Target: addiction module toxin RelE, from Bacteria (the sequence may be one domain of it).

Target sequence: MFAIEFTPEAKDDLGWFKKNERKLILDGIEANLRYEPTVITANRKQLRPNRTAKWELRIDRYRVFYDVTSVVQIVSIEAVGLKLRNKLYFRGKERQL
Starting minibinder, 63 residues: DEWEKLFKLLRAIFVIARRKGNKSGMEKVEALYRLAQRELAKGDDPEKAREISKLAEEVYESL

Predicted structure:
């Protein structure tokens, strides 16, 4: 099973959310990224090249951006955003990947 | 157990190397991880795990 680590940017993003929101996000990360994090599912997709991450996990309205280093079995959480009205926000600021 | 400690150590060093942007360090840890997997597949030899742990510590010191 994969080890999950959080980048400084991802930790800052998580700090923007309320405690109950952070719990939902962290529970979803645990449930979905410990095993087979590079298998495409309804909730996991590979992203086109960008500066944030190669993979996206969807948890309700939250979006978790992550990279995987399979050799060492590590998932790196790069950023966490909010999808609202079909727009993506990081710490209250709209950003496209 | 020594093998479990070794894999945990290698992952920790990898995260540190990645944070520093040290590509050479990341590659060295990946190579040691593969070596550890191959040696464990030959049988559980705790002394081999300790030998690879010393190599991992050398990579860490060079980051």
């Amino acid at each position: 099973m994969f080890a999950i680590e959080f980048t400084p940017e991802a930790k800052d993003d998580l700090g923007w959310f309320k405690k109950n929101e952070r719990k939902l996000i962290l529970d979803g990360i645990e449930a979905n990224l410990r095993y087979e994090p590079t298998v495409i599912t309804a909730n996991r997709k590979q992203l086109r090249p960008n500066r944030t991450a190669k993979w996206e996990l969807r948890i309700d309205r939250y979006r978790v951006f992550y990279d995987v280093t399979s050799v060492v079995q590590i998932v790196s959480i790069e950023a966490v955003g909010l999808k609202l009205r079909n727009k993506l926000y990081f710490r209250g600021k709209e950003r496209q990947l | 157990d020594e093998w479990e400690k070794l894999f945990k150590l290698l992952r920790a060093i990898f995260v540190i190397a990645r944070r520093k942007g040290n590509k050479s360090g990341m590659e060295k840890v990946e190579a040691l991880y593969r070596l550890a997997q191959r040696e464990l597949a030959k049988g559980d030899d705790p002394e081999k795990a300790r030998e690879i742990s010393k190599l991992a510590e050398e990579v860490y010191e060079s980051l």

The structures and binding outcomes described here all come from computer prediction; none has been measured.

The first step makes two substitutions on helix 1 of the binder, F14Y and R18K, and the pair is predicted to bind far worse than the template, the best design so far. In the template, F14 lies against target residues T69, V72 and I74, and Y14 keeps all three. R18 forms salt bridges with the target's E5, D67 and E78 and an H-bond to S76; K18 keeps only E78 and S76. The lost ionic contacts may explain much of the drop, though the pair cannot be separated here. The starting design remains the template.

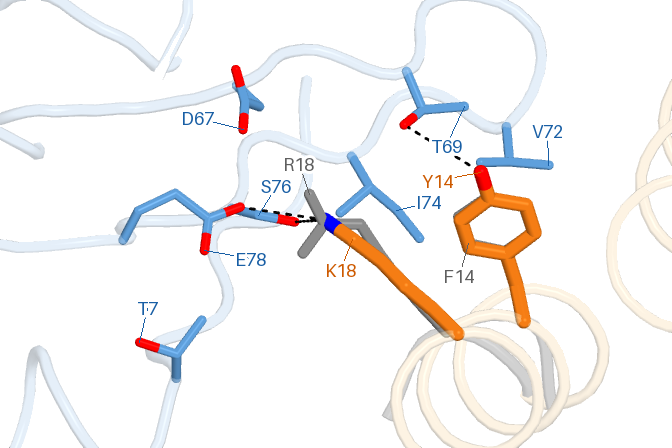
Close-up of F14Y and R18K, with the old side chains gray, the new ones orange and target residues T7, D67, T69, V72, I74, S76 and E78 blue. Dashes in these pictures mark polar contacts in a single prediction; the description keeps to bonds found in a majority of the models.

Next come R19E on helix 1 and Y33R on helix 2, together. The predicted effect is strongly negative, and the template is unchanged. R19 makes a salt bridge with the target's E5 and touches P8, while Y33 covers V71 and V72 and H-bonds to Q73. The variant's complex is not predicted confidently enough to read new contacts. An acid at 19 would face the acidic E5, a likely source of repulsion, but the share owed to each substitution is unknown.

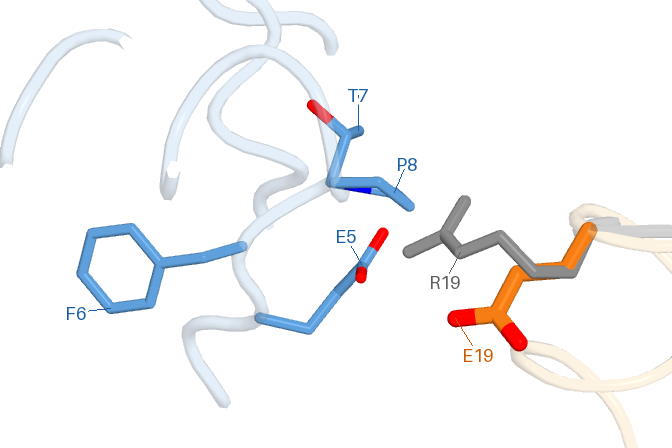
Close-up of R19E, laid onto the earlier design's pose, with target residues E5, F6, T7 and P8.

This step tests F14Y alone. It is a poorer predicted binder, by a plain margin rather than a large one, so F14 stays in the template. Y14 still rests on T69, V72 and I74 of the target, so the contact list does not account for the loss. One possible reason is that the added hydroxyl brings polarity to a largely apolar contact.

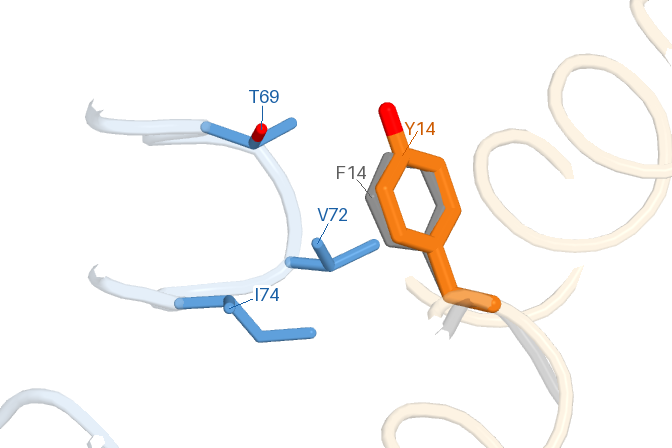
Close-up of F14Y, with target residues T69, V72 and I74.

V15Y, also on helix 1, is predicted to bind far worse, and the template holds. V15 is a small side chain resting against the target's E5. With Y15 the model no longer gives a dependable placement, so there are no new contacts to compare. The much larger aromatic ring may simply be too bulky for this position.

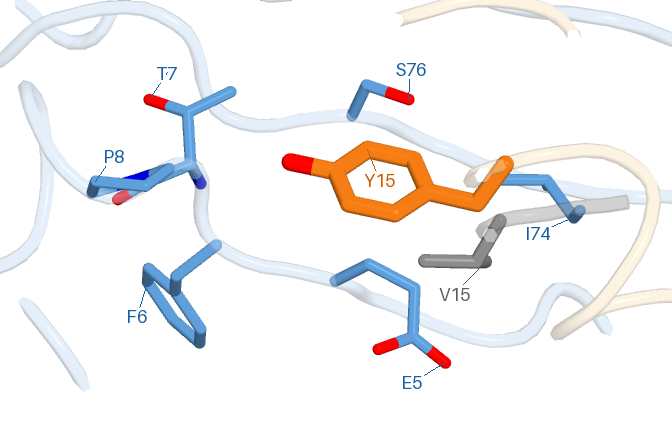
Close-up of V15Y, with target residues E5, F6, T7, P8, I74 and S76.

Two neighbors on helix 1 change together: F14W and V15I. The modelled interaction gets stronger, and both substitutions enter the template. W14 touches the same target residues as F14 did, T69, V72 and I74, while I15 keeps E5 and adds I74. Larger apolar side chains probably suit this patch, but the step does not show which of the two matters more.

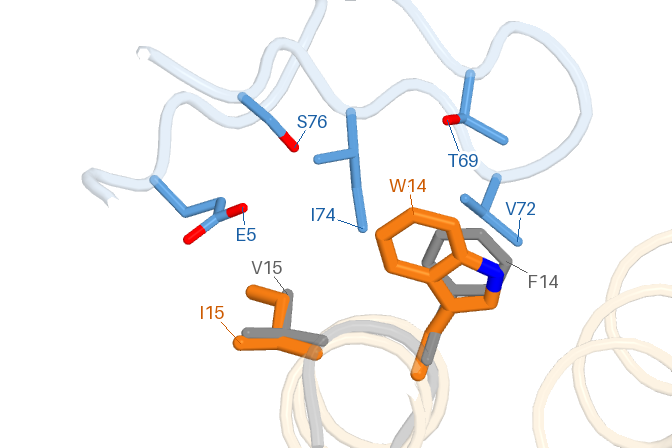
Close-up of F14W and V15I, with target residues E5, T69, V72, I74 and S76.

On the new template, R11D is combined with I15V, a return to the original residue at 15. The predicted effect is negative, and large; neither is kept. R11 had been lying along A3 and I74 of the target, and I15 along E5 and I74. No trustworthy arrangement emerges for the variant. D11 is short and charged, and V15 is smaller than I15, so either could cost apolar contact; the step cannot divide the blame.

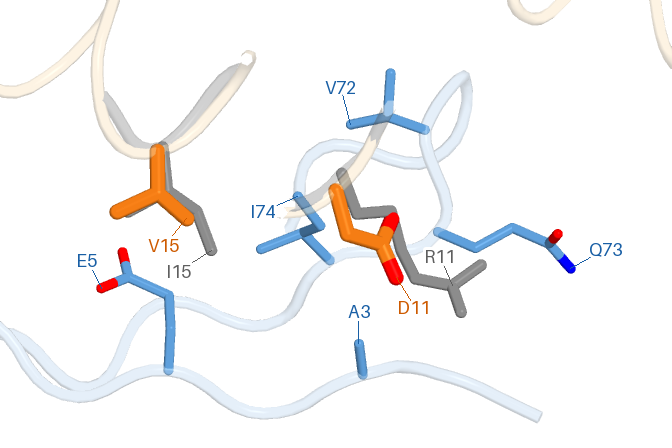
Close-up of R11D and I15V, laid onto the earlier design's pose, with target residues A3, E5, V72, Q73 and I74.

R11L follows, by itself. It too is predicted to bind far worse, and R11 is retained. The arginine touches the target's A3 and I74, which might seem to invite a greasy replacement, yet the model finds no reliable pose with L11. With no contacts to compare, the cause stays open; the loss of a polar, charged end is one candidate.

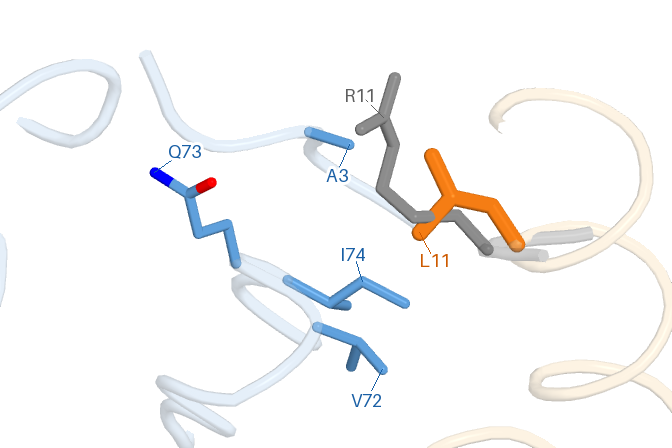
Close-up of R11L, with target residues A3, V72, Q73 and I74.

R19D puts an acid at position 19 without any other change. The modelled interaction gets much weaker, so the template keeps R19. That arginine pairs with the target's E5, H-bonds to the backbone of F6 and touches P8; D19 holds no lasting contact with the target. Elsewhere, R18 loses its salt bridge with E78, while Y33 gains packing against Q73. Replacing a positive charge with a negative one beside E5 plausibly drives the loss.

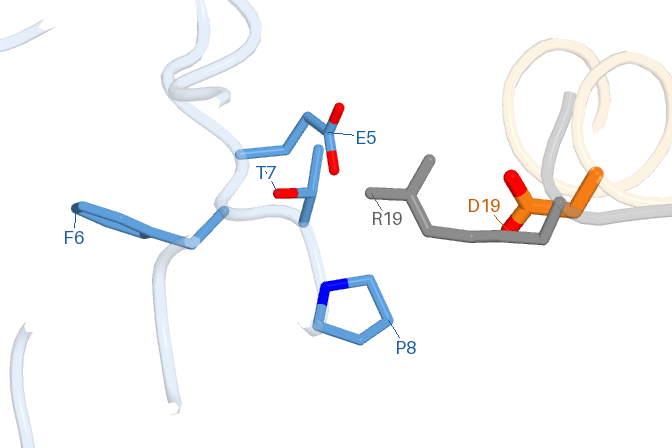
Close-up of R19D, with target residues E5, F6, T7 and P8.

Position 11 is revisited with R11Q. This is a better predicted binder, and Q11 joins W14 and I15 in the template. R11 touched A3 and I74; Q11 gives up A3, keeps I74, and its side chain H-bonds to the backbone of the target's V72 and Q73. A neutral, polar side chain that can H-bond appears to fit here better than a charged one.

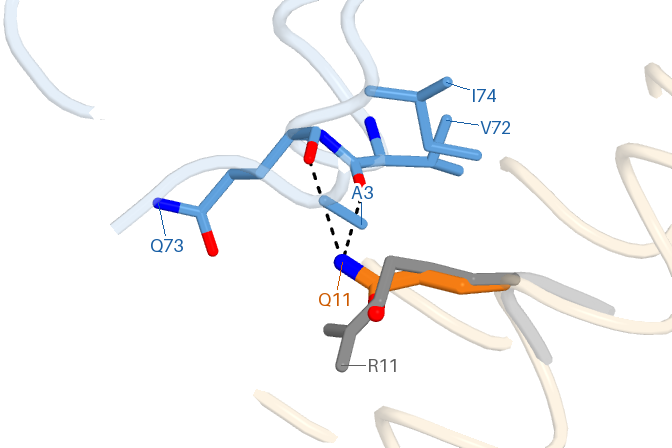
Close-up of R11Q, with target residues A3, V72, Q73 and I74.

On helix 2, the substitution is Y33L. The predicted effect is strongly negative, and Y33 stays. L33 still covers V71 and V72 of the target but lacks the H-bond to Q73, and nearby R34 loses its contact with V71. Leucine has neither the ring nor the hydroxyl of tyrosine, so apolar contact alone seems insufficient here.

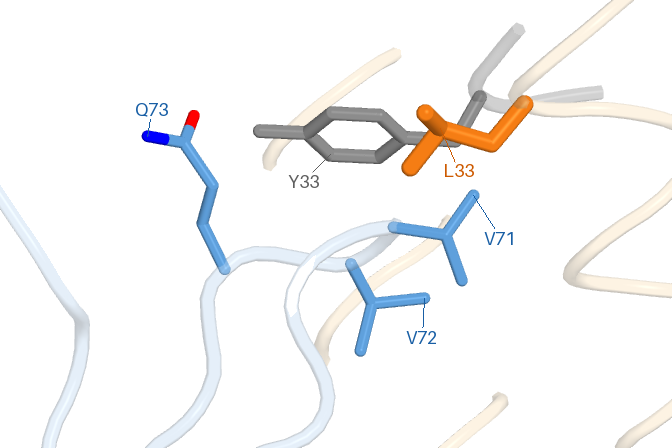
Close-up of Y33L, with target residues V71, V72 and Q73.

R18H, on helix 1, is a far poorer predicted binder, and the template does not move. In the present template R18 bridges to the target's E5 and E78 and H-bonds to S76. H18 manages only a marginal contact with E5. Histidine is shorter and often uncharged, which likely leaves the acidic residues without a partner.

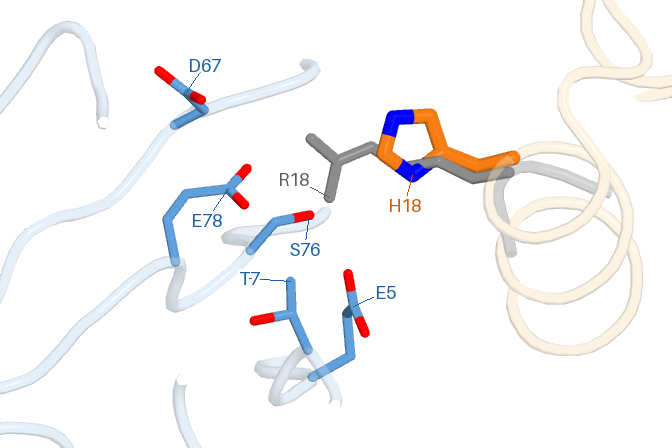
Close-up of R18H, with target residues E5, T7, D67, S76 and E78.

E30T, on helix 2, is predicted to bind worse, a plain loss but not a drastic one. E30 is kept. Both E30 and T30 lie against the target's V71, so the direct contact survives; what disappears is the neighboring contact between R34 and V71. The shorter, uncharged threonine may support this edge of the interface less well, though the evidence is thin.

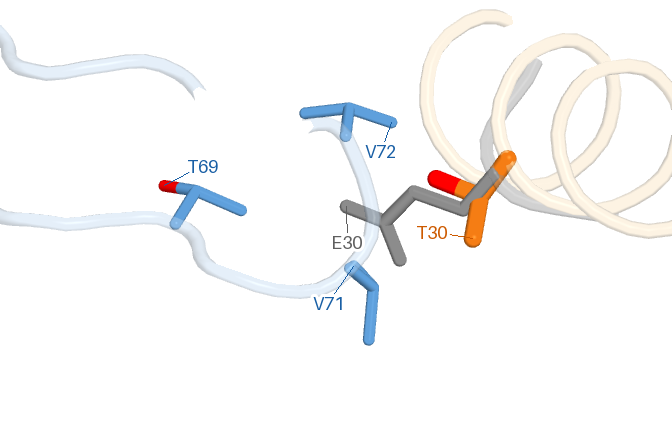
Close-up of E30T, with target residues T69, V71 and V72.

W14H and I15N are made together on helix 1. The modelled interaction becomes much weaker, and the template retains W14 and I15. H14 still reaches T69, V72 and I74 of the target, but N15 keeps E5 and loses I74. Both replacements are smaller and more polar than what they replace, which probably suits this apolar patch poorly; their separate effects remain unknown.

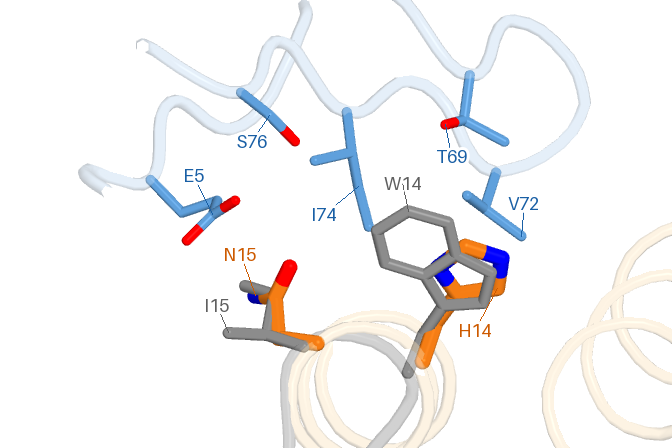
Close-up of W14H and I15N, with target residues E5, T69, V72, I74 and S76.

Q11V replaces the glutamine on helix 1 with a small apolar residue. It is predicted to bind far worse, so Q11 remains. V11 touches A3 and I74 of the target but has no H-bonds to the backbone of V72 and Q73, and I15 loses its contact with I74. Valine cannot H-bond through its side chain, and the extra contact with A3 evidently does not compensate in the model.

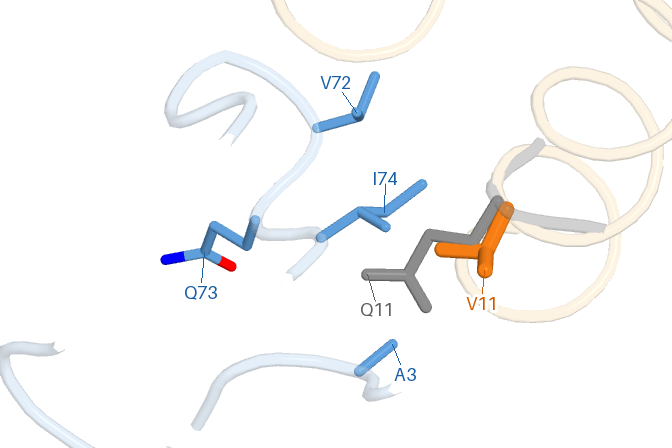
Close-up of Q11V, with target residues A3, V72, Q73 and I74.

One substitution on each helix is tried here: R18I and Y33K. The predicted effect is negative by a wide margin, and neither enters the template. R18 carries the bridges to the target's E5 and E78 and the H-bond to S76; Y33 covers V71 and V72 and H-bonds to Q73. The variant's pose is too uncertain to interpret. Isoleucine cannot pair with acids, and lysine lacks an aromatic ring, so both changes may contribute.

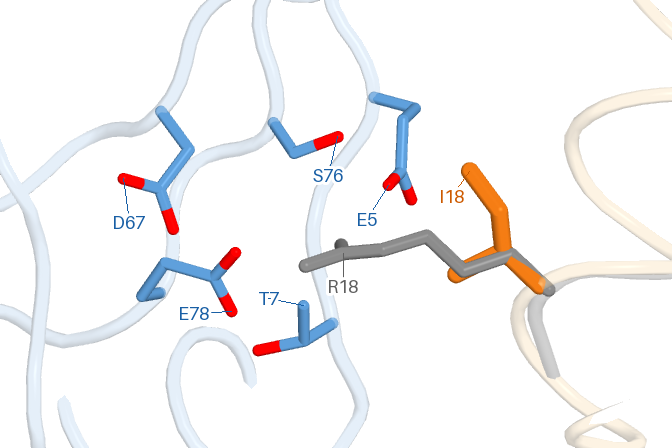
Close-up of R18I, laid onto the earlier design's pose, with target residues E5, T7, D67, S76 and E78.

Q11E is paired with R34K on helix 2. Together they make a far poorer predicted binder, and the template stands. E11 still touches I74 of the target but loses the H-bonds to the backbone of V72 and Q73. K34 stays against V71, as R34 did. The lost H-bonds point toward the acid at 11 as a likely problem, yet a contribution from R34K cannot be excluded.

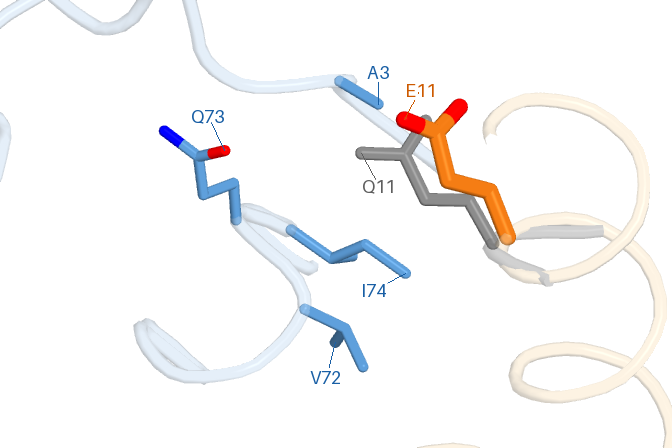
Close-up of Q11E, with target residues A3, V72, Q73 and I74.

I15L exchanges one apolar side chain for another of the same size. Even so, it is predicted to bind far worse, and I15 is kept. L15 touches the same target residues, E5 and I74, and Y33 even gains packing against Q73. The contacts therefore do not explain the result; a difference in side-chain shape is a possible cause.

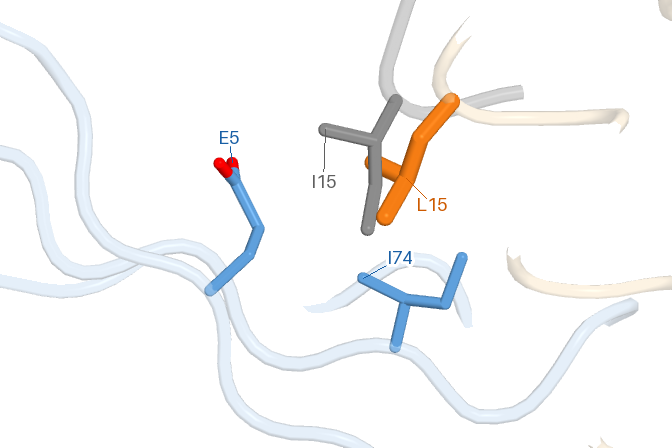
Close-up of I15L, with target residues E5 and I74.

I15R brings a long, charged side chain to the same position. The modelled interaction gets much weaker, leaving the template as it was. R15 stays near the target's E5 but loses I74, and no salt bridge with E5 appears. A positive charge seems a poor exchange for apolar contact here.

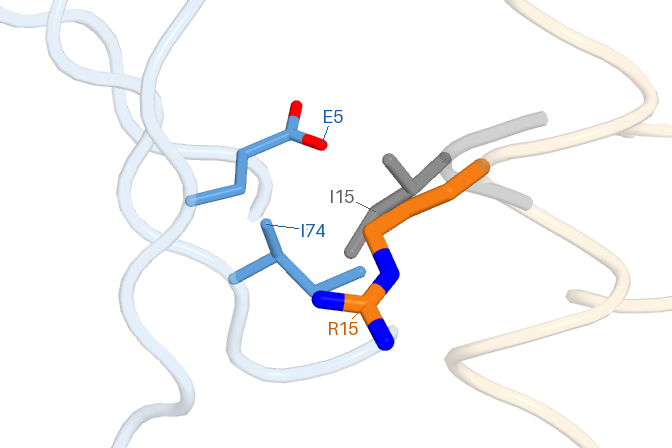
Close-up of I15R, with target residues E5 and I74.

R18G removes the side chain at 18 altogether. The predicted effect is strongly negative, and R18 stays. Without the arginine, the bridges to the target's E5 and E78 and the H-bond to S76 are gone, and G18 makes no lasting contact. Glycine also loosens helices, so lost contacts and a less stable helix may both play a part.

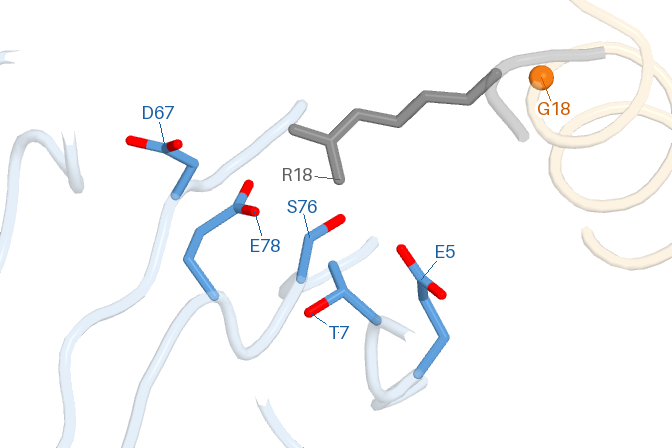
Close-up of R18G, with target residues E5, T7, D67, S76 and E78.

The overall best is the template carrying R11Q, F14W and V15I, predicted to bind far better than the starting design.

Final sequence: DEWEKLFKLLQAIWIIARRKGNKSGMEKVEALYRLAQRELAKGDDPEKAREISKLAEEVYESL

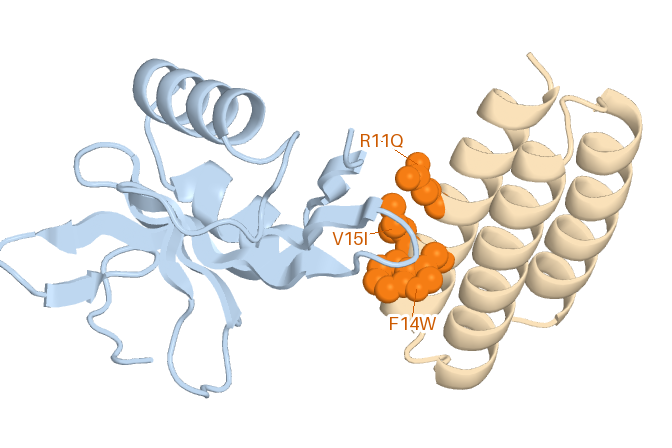
The whole final complex, with the target pale blue, the binder pale orange and the side chains that differ from the start shown as orange spheres.

Taken together, the predictions favor a binder whose helix 1 matches two features of this target: an apolar patch around V72 and I74, and acidic residues E5 and E78 flanking S76. Position 14 wants a large aromatic side chain; tryptophan does well alongside V15I, while tyrosine alone costs something. Position 15 wants isoleucine: leucine and arginine each fail alone, tyrosine fails in place of the original valine, and asparagine fails only as part of a pair.

Position 11 favors a neutral side chain that H-bonds to the target's backbone. Leucine and valine fall well short there, and acids do too, though those were tested only in pairs. Arginine is the best choice seen at 18, where histidine and glycine fail alone and lysine and isoleucine fail in company. Position 19 also favors arginine, and an acid facing E5 is best avoided.

On helix 2, Y33 appears to need both its ring and its H-bond to Q73: leucine fails alone, and arginine and lysine fail in pairs. E30 is better kept than changed to threonine. R34 touches V71, but its own importance is unsettled, since it was changed only together with Q11. Finally, keeping the same contacts is no guarantee of an equal prediction, as F14Y and I15L both show.